# Design review of an antibody Fv against an NfeD-like domain

The binder, an antibody Fv, covered a surface of strands and loops on an NfeD-like C-terminal domain-containing protein from Oscillatoriales. That surface combined aromatic and aliphatic side chains with several arginines and glutamates. Nothing here was measured: all structures and binding effects were predicted by computation.

Target sequence: MPQAIEFLGESGMFFSNDKPELFSEAIEGVVEETISSLQPGRVRCFGSYWPAQLYKVECQVTLIPEQTVCIVGRVGITLLVMPR

Starting design: VH: QVQLVQSGAEVKKPGSSVKVSCKASGGIFRTSTFGWVRQAPGQGLEWVGSVLPMFDLTNYARKFQGRVTITADKSSNIAYMELTSLRFEDTAVYYCARHFEERPPGSGRSKWRKGEVWGQGTTVTVSS VL: QSALTQPPSASGSPGQSVTISCTGTYNDVADYTFVSWYQQHAGKVPKLMIFEDSFRPSGVPDRFSGSKSGNTASLTVSGLQAEDEADYYCSSKEIMKIIYVFGGGTKLTVL

Computed backbone of the complex, before any changes:
Amino acid sequence: MPQAIEFLGESGMFFSNDKPELFSEAIEGVVEETISSLQPGRVRCFGSYWPAQLYKVECQVTLIPEQTVCIVGRVGITLLVMPR
Amino acid sequence: QVQLVQSGAEVKKPGSSVKVSCKASGGIFRTSTFGWVRQAPGQGLEWVGSVLPMFDLTNYARKFQGRVTITADKSSNIAYMELTSLRFEDTAVYYCARHFEERPPGSGRSKWRKGEVWGQGTTVTVSS
Amino acid sequence: QSALTQPPSASGSPGQSVTISCTGTYNDVADYTFVSWYQQHAGKVPKLMIFEDSFRPSGVPDRFSGSKSGNTASLTVSGLQAEDEADYYCSSKEIMKIIYVFGGGTKLTVL
Repeated sequence: MPQAIEFLGESGMFFSNDKPELFSEAIEGVVEETISSLQPGRVRCFGSYWPAQLYKVECQVTLIPEQTVCIVGRVGITLLVMPR
Repeated sequence: QVQLVQSGAEVKKPGSSVKVSCKASGGIFRTSTFGWVRQAPGQGLEWVGSVLPMFDLTNYARKFQGRVTITADKSSNIAYMELTSLRFEDTAVYYCARHFEERPPGSGRSKWRKGEVWGQGTTVTVSS
Repeated sequence: QSALTQPPSASGSPGQSVTISCTGTYNDVADYTFVSWYQQHAGKVPKLMIFEDSFRPSGVPDRFSGSKSGNTASLTVSGLQAEDEADYYCSSKEIMKIIYVFGGGTKLTVL
């Protein structure tokens, strides 16, 4: 049975037992508000701006506005992103 | 090219339901927002609701809440709008509109594909 | 849900400029919405003329321009031509949602 994955952020809330949906192919988006390991941000894609957080958090990763990122999944409307 | 083809005209009685389909071709279906907009004879454009299949996210205009269901079938690339408890004032042309903003993954390009296309419209006539 | 107010009609002579306004019922349409403008000839499907307040899709002449200031968006049609006679609708979209609203429409007559 797959395990539930919980993602915790300072302002963003993953309720316990929410499962991420990982995409079979990555989609690109553009950072609107800075995303770091400690701070979720926002990404432009799909004609709108969505909350976004790093997936498989690594130390010292910061994604800044205008940067292109890979969208690898979601939890609810929150996007899970990685550096391109 | 991105295209939307809607199902054919319907004549319905008051109190019945109608389900209009909108077949999408081209682009990436799951990342597009499909909006439903209607226009009664001689009237303006009125938003009914929208769906973004990626999140299974739907929003409906307040006046249709409780009577409309908008869905998207990712396996067939068809969006649907079902309107129940039909009234005479529901007589209108119903359009689907697709907003897309996507960048193909991988090899070599950074160009965004942005656009909006409209289906041809589906006339729904509610009469006794 | 917000409402958008447009004048019911507008007119101009060939070669003139006409501006159609679109005013929200809240005082801050600019901060959380994108405004679009649509042209609709009688019996035809609406055509997107302006999106995200001021951008033109490919194929739309540059004599069509959009702007937004405060709670009002504007569509300006310069160098007015006979084929510009149509109904024009503004719409707004909440930036973080898929919620839309249309204005009541403006019938543009070319005299």

Numbering runs sequentially along each chain, without an antibody numbering scheme. Binder residues are labelled heavy or light. Each variant was made from, and compared with, the best design so far, called the template.

1. Glutamine in place of light Phe34, in CDR-L1, was predicted to impair binding. The phenylalanine had rested against target Tyr49, whereas the glutamine only grazed target Arg44. Losing the contact between two aromatic rings probably explained the decline, and the starting design remained the template.

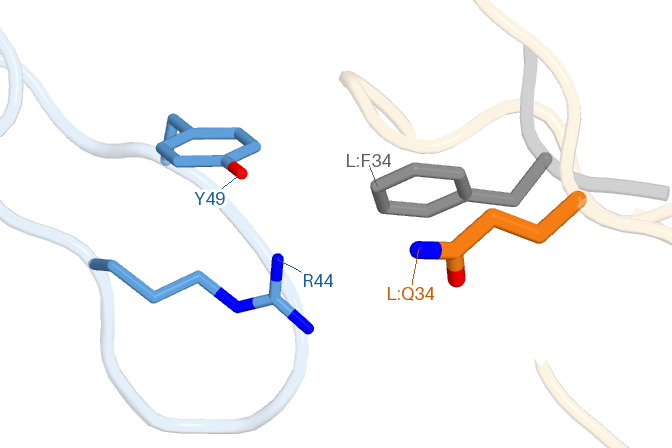
Glutamine in place of light Phe34 is shown with target Arg44 and Tyr49, with the old side chain gray, the new one orange and target residues blue. Here and below, any dashes link polar atoms that lie close in one sampled model; some don't hold up in repeat predictions, and the text doesn't count them.

2. This variant had leucine in place of heavy Phe55, in CDR-H2, and proline in place of heavy Ser110, in CDR-H3. Computed binding went up. The leucine kept the ring's contacts with target Phe46, Trp50 and Arg74, gave up those with Ile77 and Leu79, and hydrogen-bonded through its backbone to Arg74. Elsewhere, heavy Met54 reached target Ile27, and light Met96 engaged target Ser48 and Tyr49. Heavy position 110 made no consistent target contact before or after, but proline may have stiffened the loop, so neither change could be credited alone. Both entered the template.

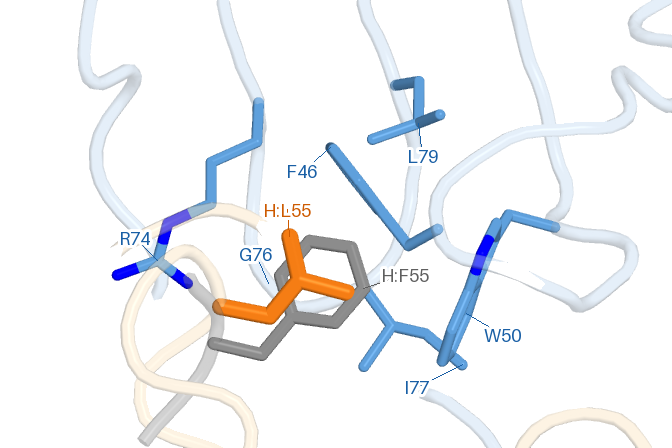
Leucine in place of heavy Phe55 is shown with target Phe46, Trp50, Arg74, Gly76, Ile77 and Leu79.

3. Isoleucine in place of heavy Met54, in CDR-H2, was predicted to improve binding greatly. Like methionine, it lay against target Phe23 and Phe46 and made a backbone hydrogen bond to Arg74, though it no longer reached Ile27. Heavy Asp56 gained contact with target Arg74, heavy Leu55 lost target Phe46, and light Met96 traded target Trp50 and Pro51 for Arg42. These exchanges did not clearly explain so large a gain, although a less flexible hydrophobic side chain may have suited the aromatic patch. The change was carried forward.

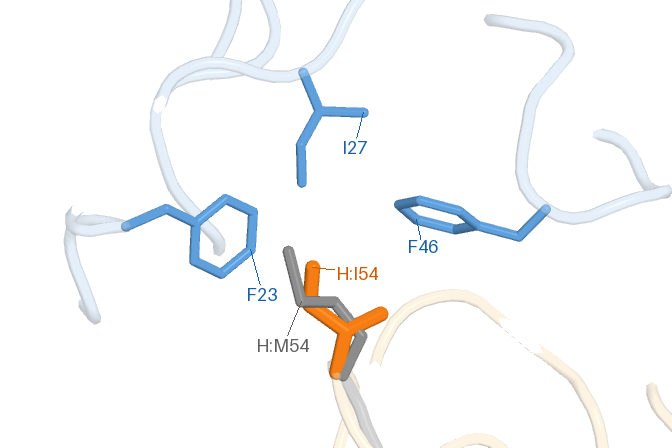
Isoleucine in place of heavy Met54 is shown with target Phe23, Ile27 and Phe46.

4. With tyrosine in place of heavy Arg103, in CDR-H3, and alanine in place of light Lys93, in CDR-L3, computed binding went down. The tyrosine still touched target Glu28 but could not reproduce the arginine's salt bridge to it. The alanine lost the lysine's hydrogen bond to the backbone of target Gly47. Either loss could have been responsible, and new contacts elsewhere with target Arg44, Ser48 and Tyr49 apparently did not compensate. Neither change was kept.

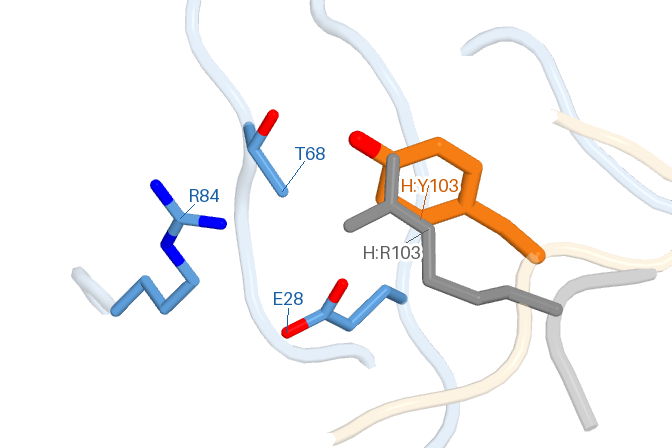
Tyrosine in place of heavy Arg103 is shown with target Glu28, Thr68 and Arg84.

5. Tyrosine in place of heavy Leu57, in CDR-H2, together with leucine in place of heavy Glu101, in CDR-H3, was predicted to impair binding severely. The tyrosine preserved contact with target Trp50 and Ile77. The glutamate, however, had formed a salt bridge with target Arg44 and lain against Gly47, and its replacement found no lasting partner. Light Phe34 also lost target Tyr49, and heavy Asp56 lost target Arg74. The missing salt bridge seemed the likelier cause, though this pair could not establish it. The template stayed as it was.

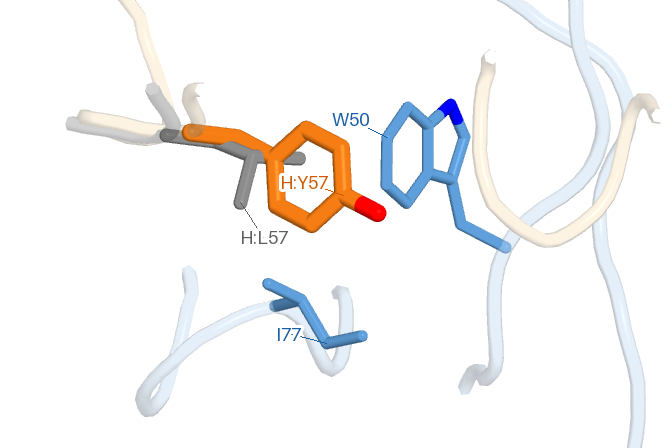
Tyrosine in place of heavy Leu57 is shown with target Trp50 and Ile77.

6. Arginine in place of heavy Lys114, in CDR-H3, left computed binding essentially unchanged. Both side chains put a positive charge near target Arg44, so any repulsion presumably persisted. The template retained lysine.

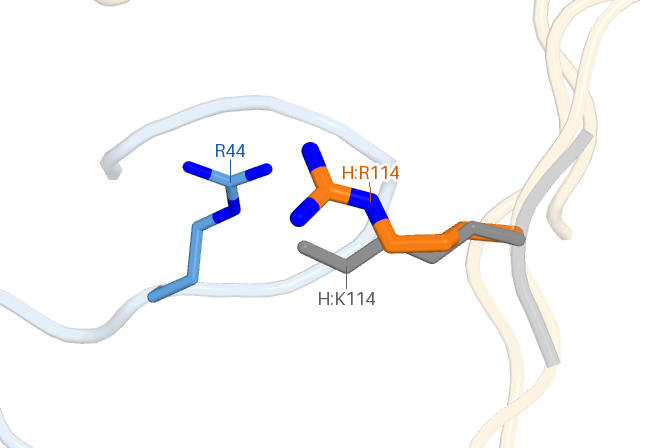
Arginine in place of heavy Lys114 is shown with target Arg44.

7. With glutamine in place of heavy Glu101 as the only change, computed binding went down sharply. The salt bridge to target Arg44 disappeared, and the glutamine merely brushed target Cys45, Phe46 and Gly47. The binder shifted, and light Glu52 lost its own salt bridge to the same arginine. Because glutamine is close to glutamate in size but neutral, the result pointed to a need for negative charge here, consistent with the leucine in variant 5. The glutamate stayed.

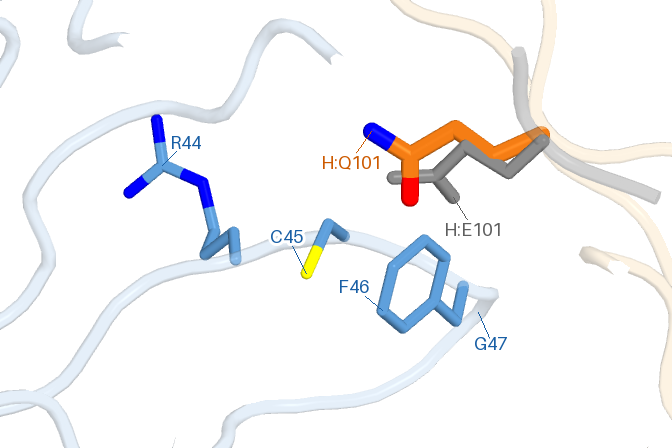
Glutamine in place of heavy Glu101 is shown with target Arg44, Cys45, Phe46 and Gly47.

8. Aspartate in place of heavy Leu55 was combined with tyrosine in place of light Glu52, in CDR-L2, and the pair was predicted to impair binding greatly. The leucine had nestled against target Trp50, Arg74 and Ile77, while the aspartate held no stable contact. The binder adopted a different pose, in which the tyrosine met target Ile5, Trp50 and Ile77 and the glutamate's salt bridge to Arg44 was gone. A hydrophobic contact and a charge pair were removed together, so their effects could not be separated. Both changes were dropped.

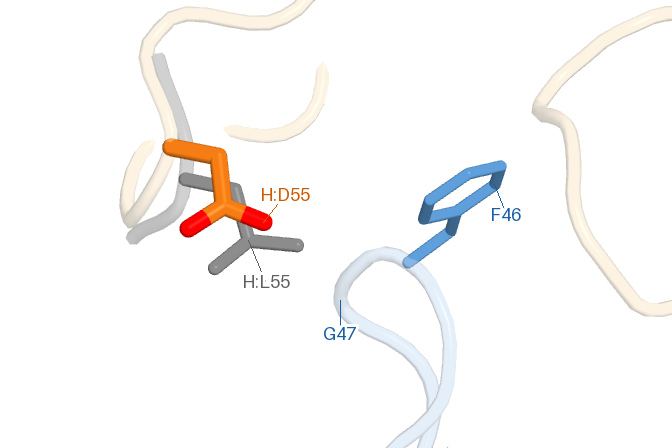
Aspartate in place of heavy Leu55 is shown with target Phe46 and Gly47, with the old binder laid onto the new pose.

9. Glutamate in place of heavy Leu55 sent computed binding far down. The variant could not be placed reliably on the target, so no new contacts could be read. Although target Arg74 offered a nearby positive charge, the leucine had also lain against target Trp50 and Ile77, and an acid was probably costly to bury there. That reading fitted the aspartate variant and the acceptance of phenylalanine and leucine. The template kept leucine.

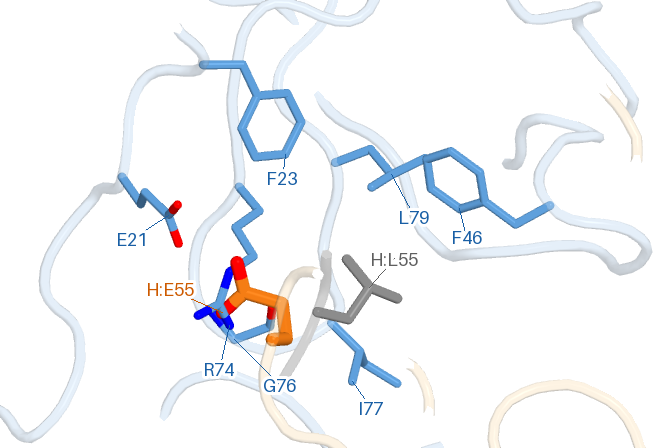
Glutamate in place of heavy Leu55 is shown on the earlier design's pose, with target Glu21, Phe23, Phe46, Arg74, Gly76, Ile77 and Leu79.

10. Aspartate in place of light Met96, in CDR-L3, was predicted to improve binding. Methionine had simply leaned on target Arg42, whereas aspartate formed a salt bridge with it. Heavy Glu101 also gained contact with target Phe46. Matching the arginine's charge was the likely benefit, and this variant became the template.

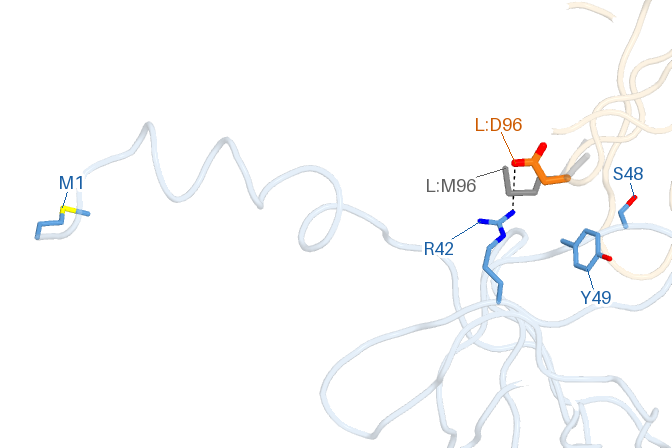
Aspartate in place of light Met96 is shown with target Met1, Arg42, Ser48 and Tyr49.

11. This variant carried phenylalanine in place of heavy Arg30, in CDR-H1, and alanine in place of heavy Leu52, in CDR-H2. Computed binding went down steeply, and no dependable pose emerged. The arginine had only skimmed target Glu25 and Ile27, while the leucine had sat against target Phe46 and Trp50. Removing most of the leucine's side chain was therefore the more plausible cause, though the phenylalanine could have contributed. Neither change was retained.

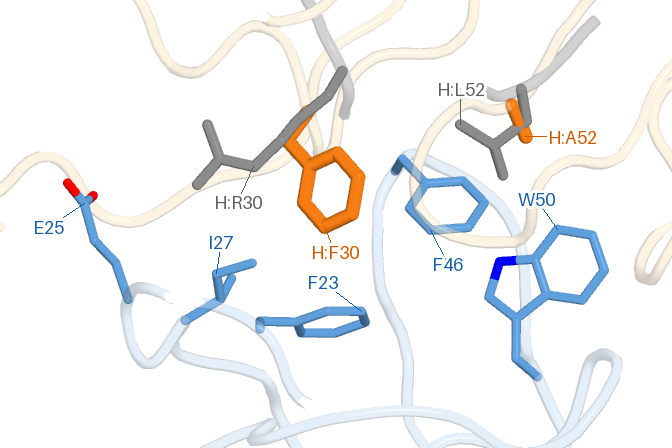
Alanine in place of heavy Leu52 and phenylalanine in place of heavy Arg30 are shown with target Phe23, Glu25, Ile27, Phe46 and Trp50.

12. Isoleucine in place of heavy Leu52 was predicted to impair binding severely. It kept contact with target Trp50 but lost Phe46. Heavy Ile54 also lost its backbone hydrogen bond to target Arg74, heavy Leu57 lost target Ile77, and heavy Glu101 lost target Phe46, although heavy Thr31 and Leu55 gained contacts. Since the two side chains are isomers, shape seemed to matter: branching nearer the backbone may have disturbed the seating of CDR-H2. The template was unchanged.

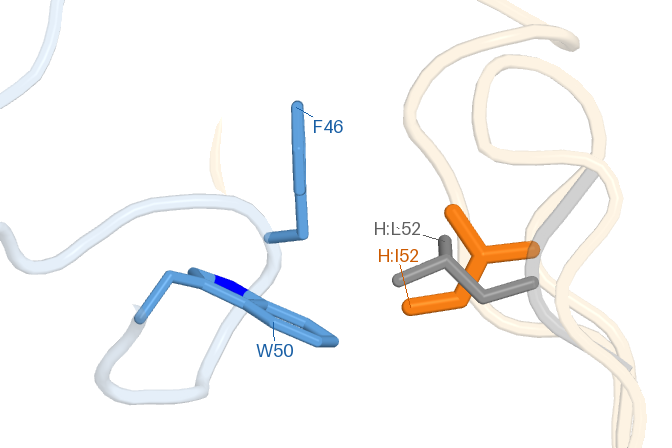
Isoleucine in place of heavy Leu52 is shown with target Phe46 and Trp50.

13. With valine in place of heavy Leu52, computed binding again went far down, and the binder's placement was too uncertain to assign contacts. Valine branches like isoleucine and is shorter. Together with the alanine and isoleucine variants, it suggested that spanning target Phe46 and Trp50 took both the reach and the shape of leucine, which was retained.

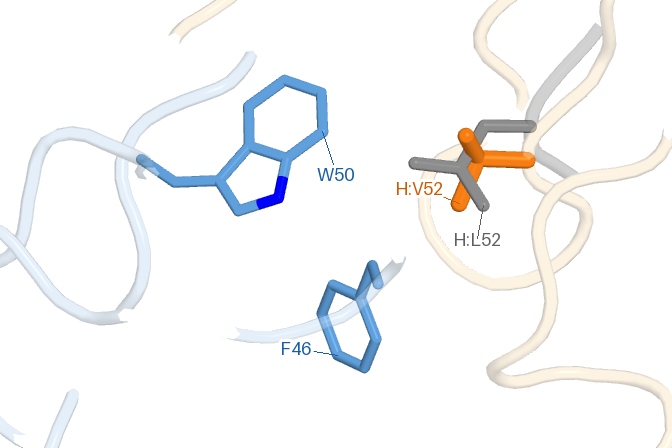
Valine in place of heavy Leu52 is shown with target Phe46 and Trp50.

14. Tyrosine in place of heavy Arg30, paired with arginine in place of light Glu52, was predicted to impair binding greatly. The tyrosine, like its predecessor, made only glancing contact with target Glu25 and Ile27. Light position 52 exchanged its salt bridge to target Arg44 for a hydrogen bond to the backbone of target Gly47. Heavy Glu101 also lost its bridge to target Arg44 and its contacts with Phe46 and Gly47. The charge reversal probably disrupted this cluster, though it was not tested alone. Both changes were discarded.

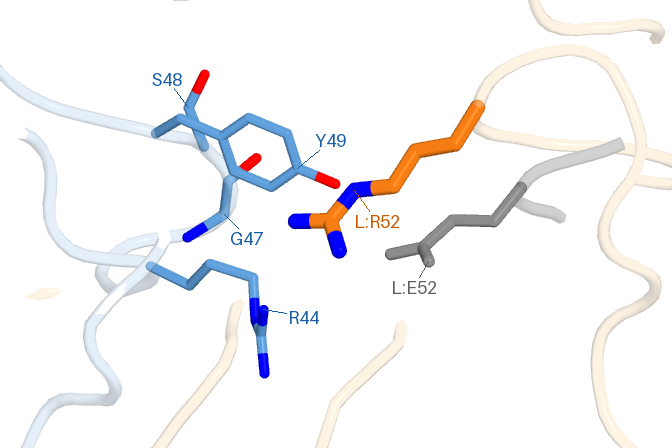
Arginine in place of light Glu52 is shown with target Arg44, Gly47, Ser48 and Tyr49.

15. Asparagine in place of heavy Asp56, in CDR-H2, left computed binding about level. Both residues rested against target Arg74, suggesting that this contact depended little on negative charge. The template kept aspartate.

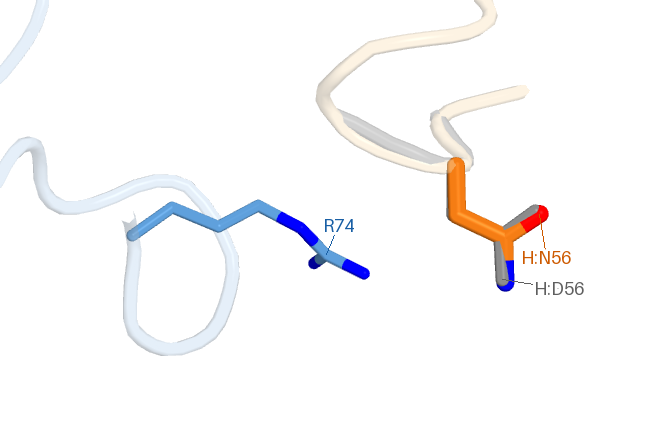
Asparagine in place of heavy Asp56 is shown with target Arg74.

The best design overall was variant 10, with predicted binding far better than that of the start. It carried isoleucine in place of heavy Met54, leucine in place of heavy Phe55, proline in place of heavy Ser110 and aspartate in place of light Met96, and its interface was modelled with confidence.

Final design: VH: QVQLVQSGAEVKKPGSSVKVSCKASGGIFRTSTFGWVRQAPGQGLEWVGSVLPILDLTNYARKFQGRVTITADKSSNIAYMELTSLRFEDTAVYYCARHFEERPPGSGRPKWRKGEVWGQGTTVTVSS VL: QSALTQPPSASGSPGQSVTISCTGTYNDVADYTFVSWYQQHAGKVPKLMIFEDSFRPSGVPDRFSGSKSGNTASLTVSGLQAEDEADYYCSSKEIDKIIYVFGGGTKLTVL

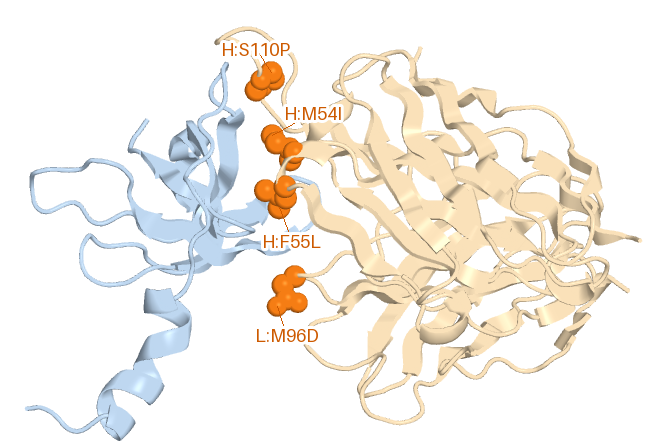
The whole final complex is shown with the target pale blue, the binder pale orange and the side chains that differ from the start as orange spheres.

Against this target, the predictions favored aliphatic CDR-H2 side chains over the patch formed by target Phe23, Phe46, Trp50 and Ile77: leucine at heavy 52 and 55 and isoleucine at heavy 54, with heavy Leu57 alongside. They also favored acids facing two target arginines, with heavy Glu101 and light Glu52 at Arg44 and light Asp96 at Arg42, and an aromatic ring at light 34 against target Tyr49. Support for light Glu52, heavy Arg103, light Lys93 and heavy Pro110 came only from paired changes, while heavy 56 and 114 tolerated conservative replacements. The predictions argued against shortening or rebranching heavy Leu52, placing an acid at heavy 55, and removing or reversing the negative charge around target Arg44.